Researcher: The target is the bacterial FAD assembly factor SdhE: MTGTTRSSAGLDARRRRILYRSWHRGTREMDLLMGRFADKLIADMSDEDVADFEQLIEVEDPDLFGWLASGIPAPEYDTPIFHRFRQFQMSGEGVPDL

The starting antibody Fv, numbered sequentially along each chain, is: VH: EVQLQESGPSLVKPSQTLSLTCSVTGDSVTSQFWSWIRKFPGNKLEYMGYILFGGLTYYHPSLKSRISITRDTSKNQYYLQLNSVTTEDTATYYCASANGDVWGAGTTVTVSS VL: DIVLTQSPATLSVTPGDSVSLSCRASQSVRKYLHWYQQKSHESPRLLIKYTPEKLSGIPSRFSGSGSGTDFTLSINSVETEDFGMYFCQQSRGFMYTFGGGTKLEIK

Backbone model:
């Protein structure tokens, strides 16, 4: 249906891998949620945010989805990048009609 | 503190559209995932679908051709539309947060001539 | 879709008895299995979220166990307020499903 809307040109290898994984989670719905966030933010993340985001994209979809709904992630994922991810979803930015 | 209340008709004729409203107080309709769940006679529950922050929806595949879940941020409400109902759609309908923490009291809808 | 099969359909007990309610999934749901209680004329109440995690305020006599495809809700020393319906629900996939329920009733 959709995929990344940004060029990976200019991204280092780590950020390219994260961008790829964000769009290839295995479900259309989570690909859209995570992939659009990565499209928007990956180039501008600090190294610390990238590390936190890299950890976040490895979370199983049911856990991540539940944390989005509640706003309460497991402690090791309670990071600024998680909360920005949630805010991005709450704002409707980058989420098309399906 | 969050409260949900269903409203809508208690009787709908076959082939018509069932329309229900969930009024949300104590939270914004855009700040959580919101669902519709129904309980059939015989005490069987069906998760009908839910709507995410940005308006994405997920529906039970058996309902996908006739269900619509929408919201109105200015009224702080979300809605269920179920088209082409039959007597098999007779149930108690609940609005709820998708994580199951908050439920409305439910509204019973009978589909009958 | 993921089918959850609950057994028994009805369980008749005397207050003070200890019981186990079964939920079996048609495929692995890992830990993403939840338990609800629904008493007559009430809305469902979440007891256990992500087996075995019990919600705050749920009596200590309730516990959940299991992983993958086989799950159990245990109630030690059933009290009169515990009678009603019990449902399992999975959230492994985005299409959430409920089990058929177990009715816990007084003998």
């Amino acid at each position: 249906m959709t995929g990344t809307t940004r060029s990976s040109a200019g991204l280092d290898a780590r950020r390219r891998r994260i961008l790829y994984r964000s769009w290839h989670r295995g479900t259309r719905e989570m690909d859209l949620l995570m992939g659009r966030f990565a499209d928007k933010l990956i180039a501008d993340m600090s190294d610390e945010d990238v590390a936190d985001f890299e950890q976040l994209i490895e979370v199983e979809d049911p856990d991540l989805f539940g944390w989005l709904a509640s706003g309460i992630p497991a402690p090791e994922y309670d990071t600024p990048i998680f909360h920005r991810f949630r805010q991005f979803q709450m704002s409707g930015e980058g989420v098309p009609d399906l | 503190e969050v409260q949900l209340q269903e409203s809508g008709p208690s009787l709908v004729k076959p082939s018509q559209t069932l329309s229900l409203t969930c009024s949300v107080t104590g939270d914004s309709v855009t700040s959580q995932f919101w669902s519709w769940i129904r309980k059939f006679p015989g005490n069987k529950l069906e998760y009908m679908g839910y709507i995410l922050f940005g308006g994405l929806t997920y529906y039970h595949p058996s309902l996908k051709s006739r269900i619509s879940i929408t919201r109105d941020t200015s009224k702080n409400q979300y809605y269920l539309q179920l088209n082409s109902v039959t007597t098999e759609d007779t149930a108690t309908y609940y609005c709820a947060s998708a994580n199951g923490d908050v439920w409305g009291a439910g509204t019973t809808v009978t589909v009958s001539s | 879709d993921i089918v959850l099969t609950q057994s028994p359909a009805t369980l008749s007990v005397t207050p003070g008895d200890s019981v186990s309610l079964s939920c079996r999934a048609s495929q692995s749901v890992r830990k993403y299995l939840h338990w609800y209680q629904q008493k007559s004329h009430e809305s469902p109440r979440l007891l256990i979220k992500y087996t075995p995690e019990k919600l705050s305020g749920i009596p200590s006599r309730f516990s959940g166990s299991g992983s993958g495809t086989d799950f159990t809700l245990s109630i030690n020393s059933v009290e009169t307020e515990d009678f009603g319906m019990y449902f399992c629900q999975q959230s492994r996939g985005f299409m959430y499903t409920f089990g058929g329920g177990t009715k816990l009733e007084i003998k």

Where do they meet?

Modeller: On a largely helical surface. The heavy-chain loops cover a hydrophobic patch that includes target Phe65, Leu68 and Ala69, while light-chain loops face the acidic target residues Glu60 and Asp63. All the structures and binding effects discussed here are computed predictions, and none is measured.

Researcher: What does heavy-chain Gly54→Lys do in CDR-H2?

Modeller: Computed binding stays about level, so the starting design remains the current lead. Glycine grazes target Gln89, Gly92 and Val95. Lysine rests against target Gly92 but finds no charged partner, and heavy-chain Leu52 loses contact with target Leu33.

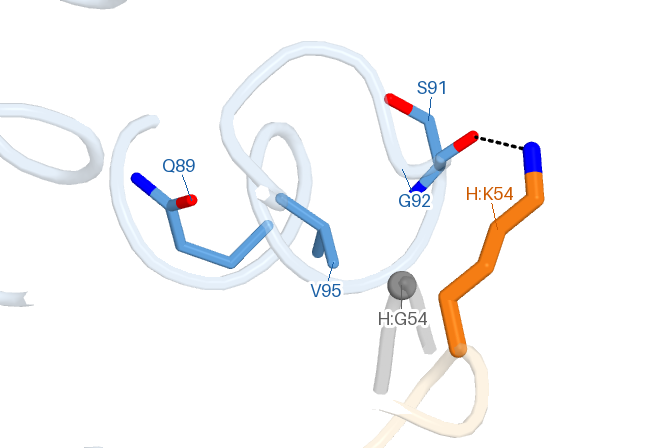
Heavy-chain Gly54→Lys, with the old residue gray, the new one orange, and target Gln89, Gly92 and Val95 blue. Each close-up shows one of several predicted models, with close polar atoms joined by dashes; some don't hold up in repeat predictions, and the text doesn't count them.

Researcher: What about heavy-chain Ser31→Asn and Asn99→Thr with light-chain Tyr96→Phe?

Modeller: This mutant scores above the start and becomes the current lead. In CDR-H1, heavy-chain Asn31 replaces faint contacts with a backbone hydrogen bond to target Arg86. Heavy-chain position 99, in CDR-H3, only skims the target either way. In CDR-L3, light-chain Phe96, lacking the hydroxyl, settles against target Phe65, which tyrosine only brushes. Heavy-chain Leu52 loses target Leu33. The gain cannot be assigned to any one mutation.

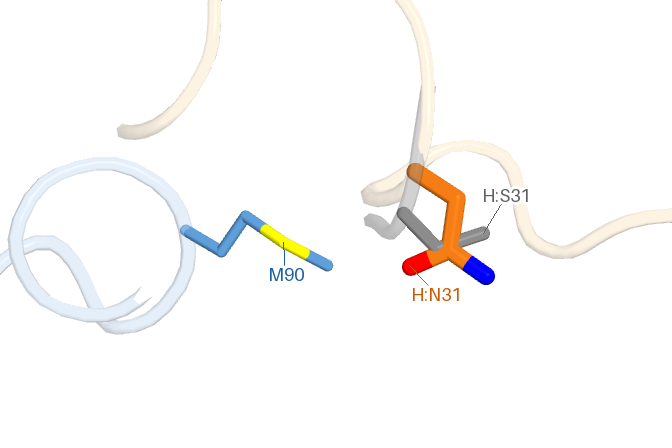
Heavy-chain Ser31→Asn beside target Met90.

Researcher: And heavy-chain Ala98→Asp, in CDR-H3?

Modeller: Computed binding goes down sharply, and alanine stays. Its methyl group lies against target Phe65. The mutant has no reliably predicted arrangement, so its contacts are unknown, but burying a carboxylate beside that ring would probably be costly.

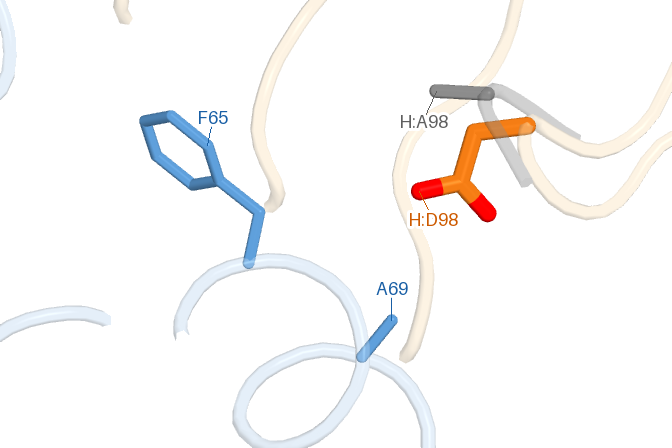
Heavy-chain Ala98→Asp with target Phe65 and Ala69.

Researcher: How does light-chain Lys31→Ile fare in CDR-L1?

Modeller: It roughly ties with the current lead and is not adopted. Lysine forms a salt bridge with target Asp63, whereas isoleucine makes no lasting contact. That bridge seems to contribute little, perhaps because water serves both charges nearly as well.

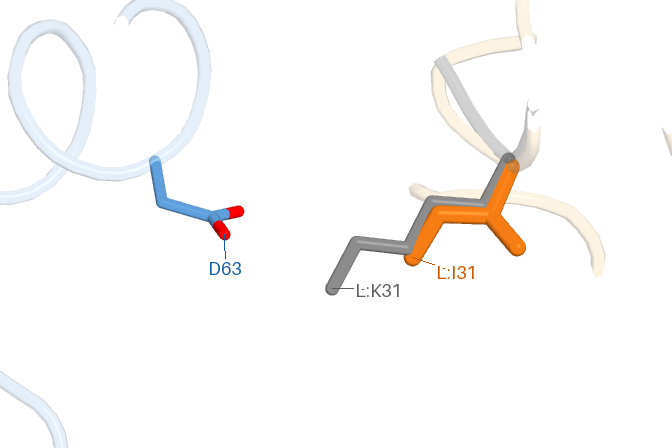
Light-chain Lys31→Ile with target Asp63.

Researcher: Suppose heavy-chain Thr57→Val comes with light-chain Arg30→Thr and Ser91→Gln.

Modeller: Computed binding is essentially unchanged, and the current lead stands. Heavy-chain position 57 has no stable contact in either form, and light-chain Gln91 only brushes target Pro62 and Phe65. Light-chain Thr30 gives up arginine's salt bridge to target Glu60, but light-chain Arg92 forms one, possibly compensating. Elsewhere, heavy-chain Leu56 gains target Leu33, while other contacts lapse, including heavy-chain Leu52 against target Phe65.

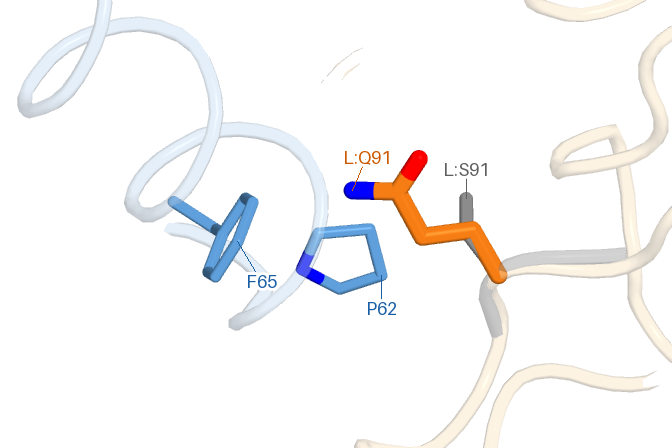
Light-chain Ser91→Gln near target Pro62 and Phe65.

Researcher: What happens with heavy-chain Tyr50→Asn plus light-chain Arg30→Gly and Tyr32→His?

Modeller: The mutant scores below the current lead and is set aside. Beforehand, heavy-chain Tyr50 in CDR-H2 touches target Phe65, light-chain Arg30 pairs with target Glu60, and light-chain Tyr32 covers target Pro62 and hydrogen-bonds to Asp63. The mutant cannot be placed with confidence. Smaller side chains plausibly sacrifice packing, but their separate effects are unresolved.

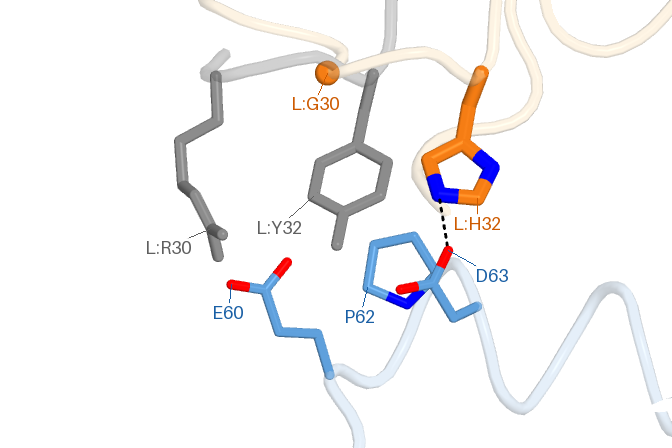
Light-chain Tyr32→His and Arg30→Gly with target Glu60, Pro62 and Asp63.

Researcher: What of light-chain Phe94→Leu, in CDR-L3?

Modeller: Computed binding goes up by a wide margin, making this the current lead. Phenylalanine contacts target Glu29, Met30 and Phe65, and leucine keeps the latter two while trading Glu29 for Asp61. Heavy-chain Thr99 now reaches target Phe65 too, although heavy-chain Asn31 loses its backbone hydrogen bond. A smaller, still hydrophobic side chain may let the loops fit more closely around target Phe65.

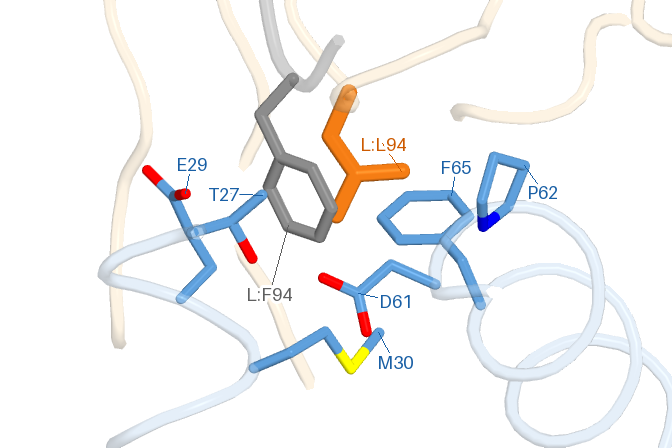
Light-chain Phe94→Leu among target Glu29, Met30, Asp61 and Phe65.

Researcher: How about heavy-chain Tyr50→Lys and Leu56→Phe with light-chain Phe96→Leu?

Modeller: That combination scores far below the current lead and is dropped. Heavy-chain Lys50 and light-chain Leu96 both lose the contact their aromatic predecessors make with target Phe65, and heavy-chain Ala98 and Thr99 come away from it as well. Heavy-chain position 56 shifts from target Leu32 and Leu33 to Glu29 and Pro96. Dismantling the pocket around target Phe65 is a likely cause, though no mutation is isolated.

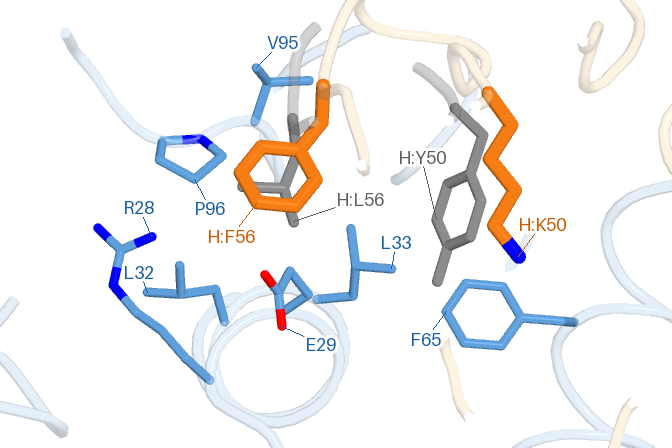
Heavy-chain Leu56→Phe and Tyr50→Lys with target Glu29, Leu32, Leu33, Phe65 and Pro96.

Researcher: And heavy-chain Phe33→Trp, in CDR-H1?

Modeller: Computed binding goes down steeply, so phenylalanine is retained. Both rings contact target Phe65, Leu68 and Ala69. With tryptophan, however, heavy-chain Gln32 loses its packing on target Ala69 and its hydrogen bond to that backbone, and heavy-chain Leu52 moves from target Phe65 to Leu33. The larger ring appears to displace its neighbours.

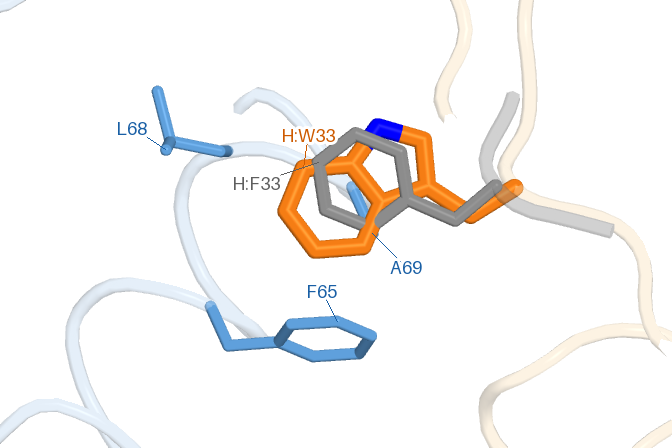
Heavy-chain Phe33→Trp with target Phe65, Leu68 and Ala69.

Researcher: What does light-chain Tyr32→His do alone?

Modeller: It scores far below the current lead, which keeps its tyrosine. Histidine preserves the packing on target Pro62 and Asp63 and the hydrogen bond to Asp63, so the local contacts do not explain the drop. Changes elsewhere are mixed: heavy-chain Thr99 leaves target Phe65, for instance, while light-chain Arg92 gains a salt bridge to target Glu60.

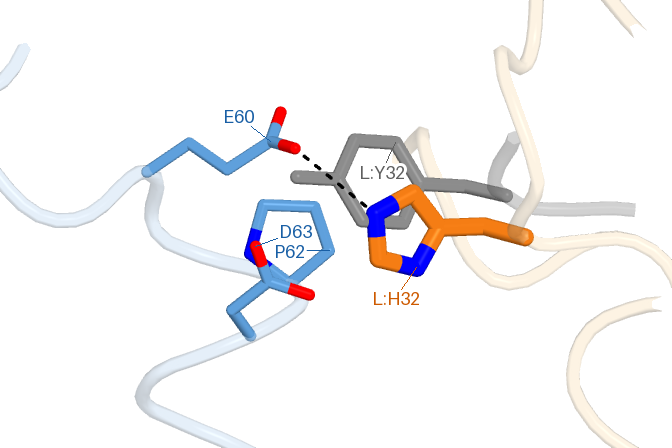
Light-chain Tyr32→His facing target Glu60, Pro62 and Asp63.

Researcher: How does heavy-chain Tyr58→Thr fare in CDR-H2?

Modeller: Computed binding goes up, and the mutant takes over as the current lead. Tyrosine simply leans on target Glu29, while threonine also hydrogen-bonds to it. Light-chain Leu94 adds contacts with target Thr27 and Glu29. The shorter side chain probably puts its hydroxyl at a more suitable distance from the glutamate.

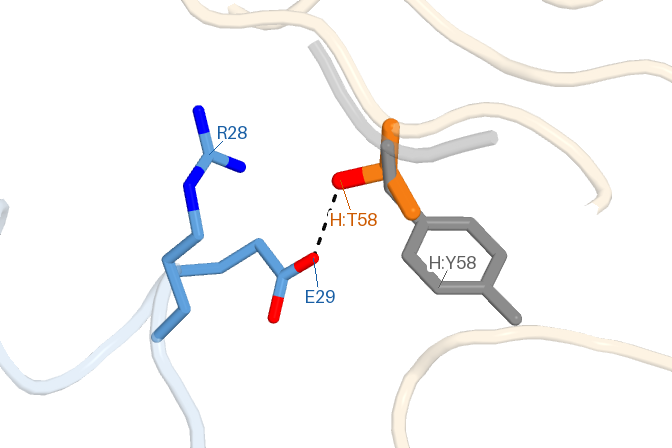
Heavy-chain Tyr58→Thr beside target Arg28 and Glu29.

Researcher: Suppose heavy-chain Phe33→Trp, Gly55→Asp and Leu56→Ile are combined.

Modeller: Together they score far below the current lead, and none is kept. Heavy-chain Trp33 exchanges target Ala69 for Leu33, and heavy-chain Gln32 again loses its hold on target Ala69. Heavy-chain position 55 has no steady partner either way, heavy-chain Ile56 adds target Leu33, and heavy-chain Phe53 loses target Arg86. Tryptophan is a suspect given its earlier result, but this mutant cannot separate the three.

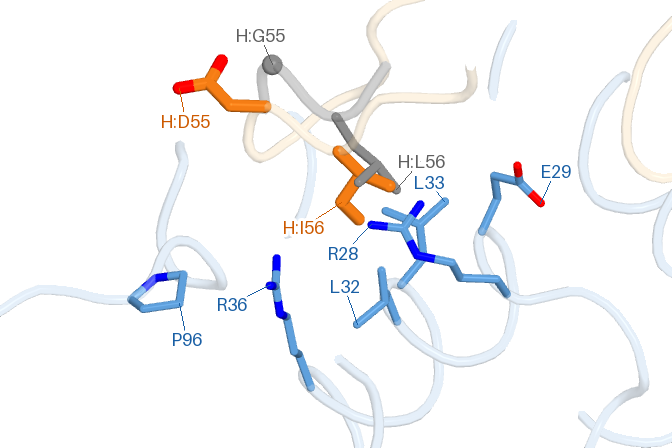
Heavy-chain Leu56→Ile and Gly55→Asp near target Glu29, Leu32 and Leu33.

Researcher: And heavy-chain Leu56→Ile by itself?

Modeller: Computed binding goes down, so leucine stays. It lies against target Glu29 and Leu32, whereas isoleucine meets Leu32 and Leu33. Heavy-chain Leu52 picks up target Glu29, but light-chain Leu94 loses it, and heavy-chain Phe53 loses target Leu68. Branching closer to the backbone may shift CDR-H2, despite the similar hydrophobicity.

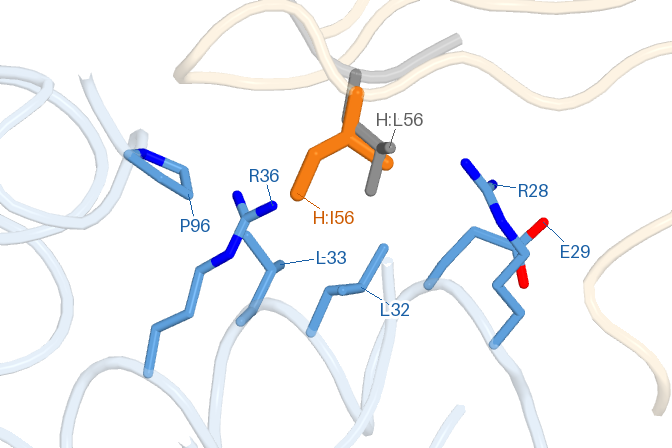
Heavy-chain Leu56→Ile with target Glu29, Leu32 and Leu33.

Researcher: What about heavy-chain Phe53→Asn, in the same loop?

Modeller: This one scores below the current lead and is not carried forward. Phenylalanine spans target Leu68, Arg86, Gln89 and Met90. Asparagine instead hydrogen-bonds to target Gln89, as does the backbone of heavy-chain Gly54, while heavy-chain Asn31 and Gln32 lose target Met90 and Ala69, respectively. The new polar bonds apparently fail to repay the lost packing.

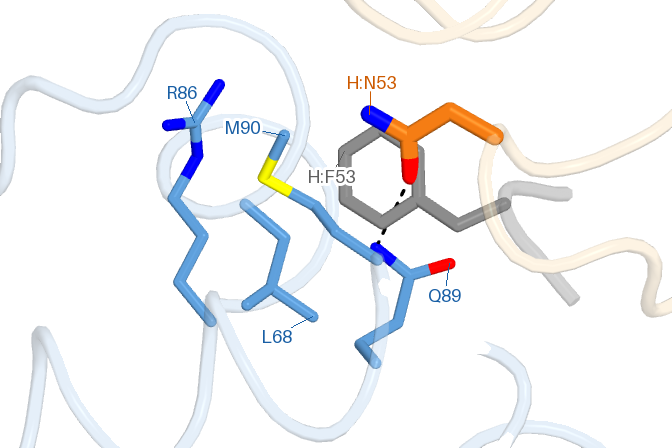
Heavy-chain Phe53→Asn among target Leu68, Arg86, Gln89 and Met90.

Researcher: What does heavy-chain Phe33→Trp do alone, now that heavy-chain Thr58 is present?

Modeller: Computed binding again goes down sharply, leaving the current lead in place. Tryptophan keeps target Phe65 and Leu68 but swaps Ala69 for Leu33, and heavy-chain Asn31 loses target Met90. Heavy-chain Gln32 parts from target Ala69, as in every mutant carrying this tryptophan, which suggests too little room for the bigger ring.

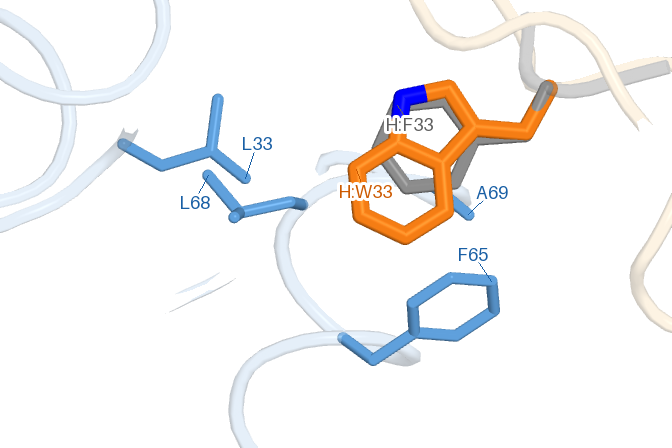
Heavy-chain Phe33→Trp with target Leu33, Phe65, Leu68 and Ala69.

Researcher: And light-chain Gly93→Arg, in CDR-L3?

Modeller: The mutant scores below the current lead, so glycine remains. Glycine just grazes target Thr27, and arginine finds no stable partner. Neighbouring light-chain Leu94 loses target Met30 and Phe65, and heavy-chain Thr57 loses its backbone hydrogen bond to target Arg28, although heavy-chain Tyr50 gains a hydrogen bond to target Glu29. The loop may need glycine's small size or flexibility to position the leucine.

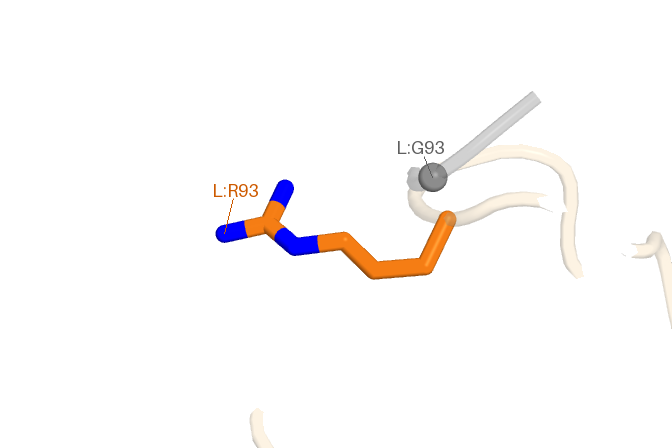
Light-chain Gly93→Arg in close-up.

Researcher: Which design comes out best overall?

Modeller: The one carrying heavy-chain Ser31→Asn, Tyr58→Thr and Asn99→Thr with light-chain Phe94→Leu and Tyr96→Phe. Its computed binding is far above the start's, and its interface is confidently predicted. Its sequence is: VH: EVQLQESGPSLVKPSQTLSLTCSVTGDSVTNQFWSWIRKFPGNKLEYMGYILFGGLTTYHPSLKSRISITRDTSKNQYYLQLNSVTTEDTATYYCASATGDVWGAGTTVTVSS VL: DIVLTQSPATLSVTPGDSVSLSCRASQSVRKYLHWYQQKSHESPRLLIKYTPEKLSGIPSRFSGSGSGTDFTLSINSVETEDFGMYFCQQSRGLMFTFGGGTKLEIK

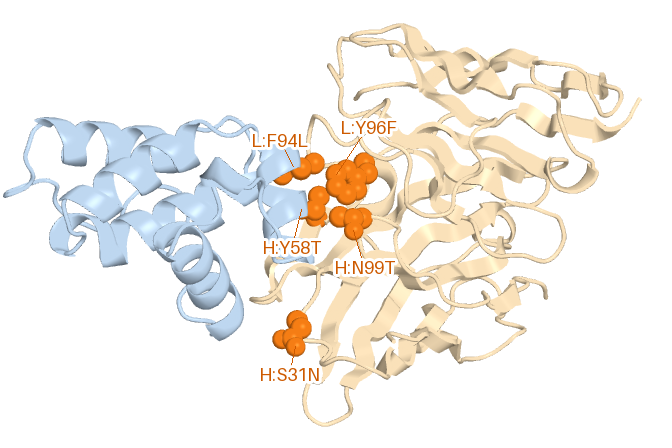
The whole final complex, with the target pale blue, the binder pale orange and the side chains that differ from the start as orange spheres.

Researcher: What does this target want from a binder?

Modeller: The predictions favor a snug, largely nonpolar pocket around target Phe65, formed by heavy-chain Phe33, Tyr50, Leu52, Ala98 and Thr99 with light-chain Leu94 and Phe96. Size matters there: leucine is much preferred to phenylalanine at light-chain 94, and phenylalanine to tryptophan at heavy-chain 33.

Around that pocket, they favor an aromatic ring at heavy-chain 53 across target Leu68 and Met90, leucine at heavy-chain 56 against target Leu32, and threonine at heavy-chain 58 to hydrogen-bond with target Glu29. They also prefer tyrosine at light-chain 32, over target Pro62 and Asp63, and glycine at light-chain 93. The salt bridges from light-chain 30 and 31 look more dispensable.

They argue against putting charge into the pocket or trading broad packing for a small polar group. Even conservative swaps, such as isoleucine at heavy-chain 56 or histidine at light-chain 32, lower computed binding, so similar chemistry is no guarantee of a similar fit.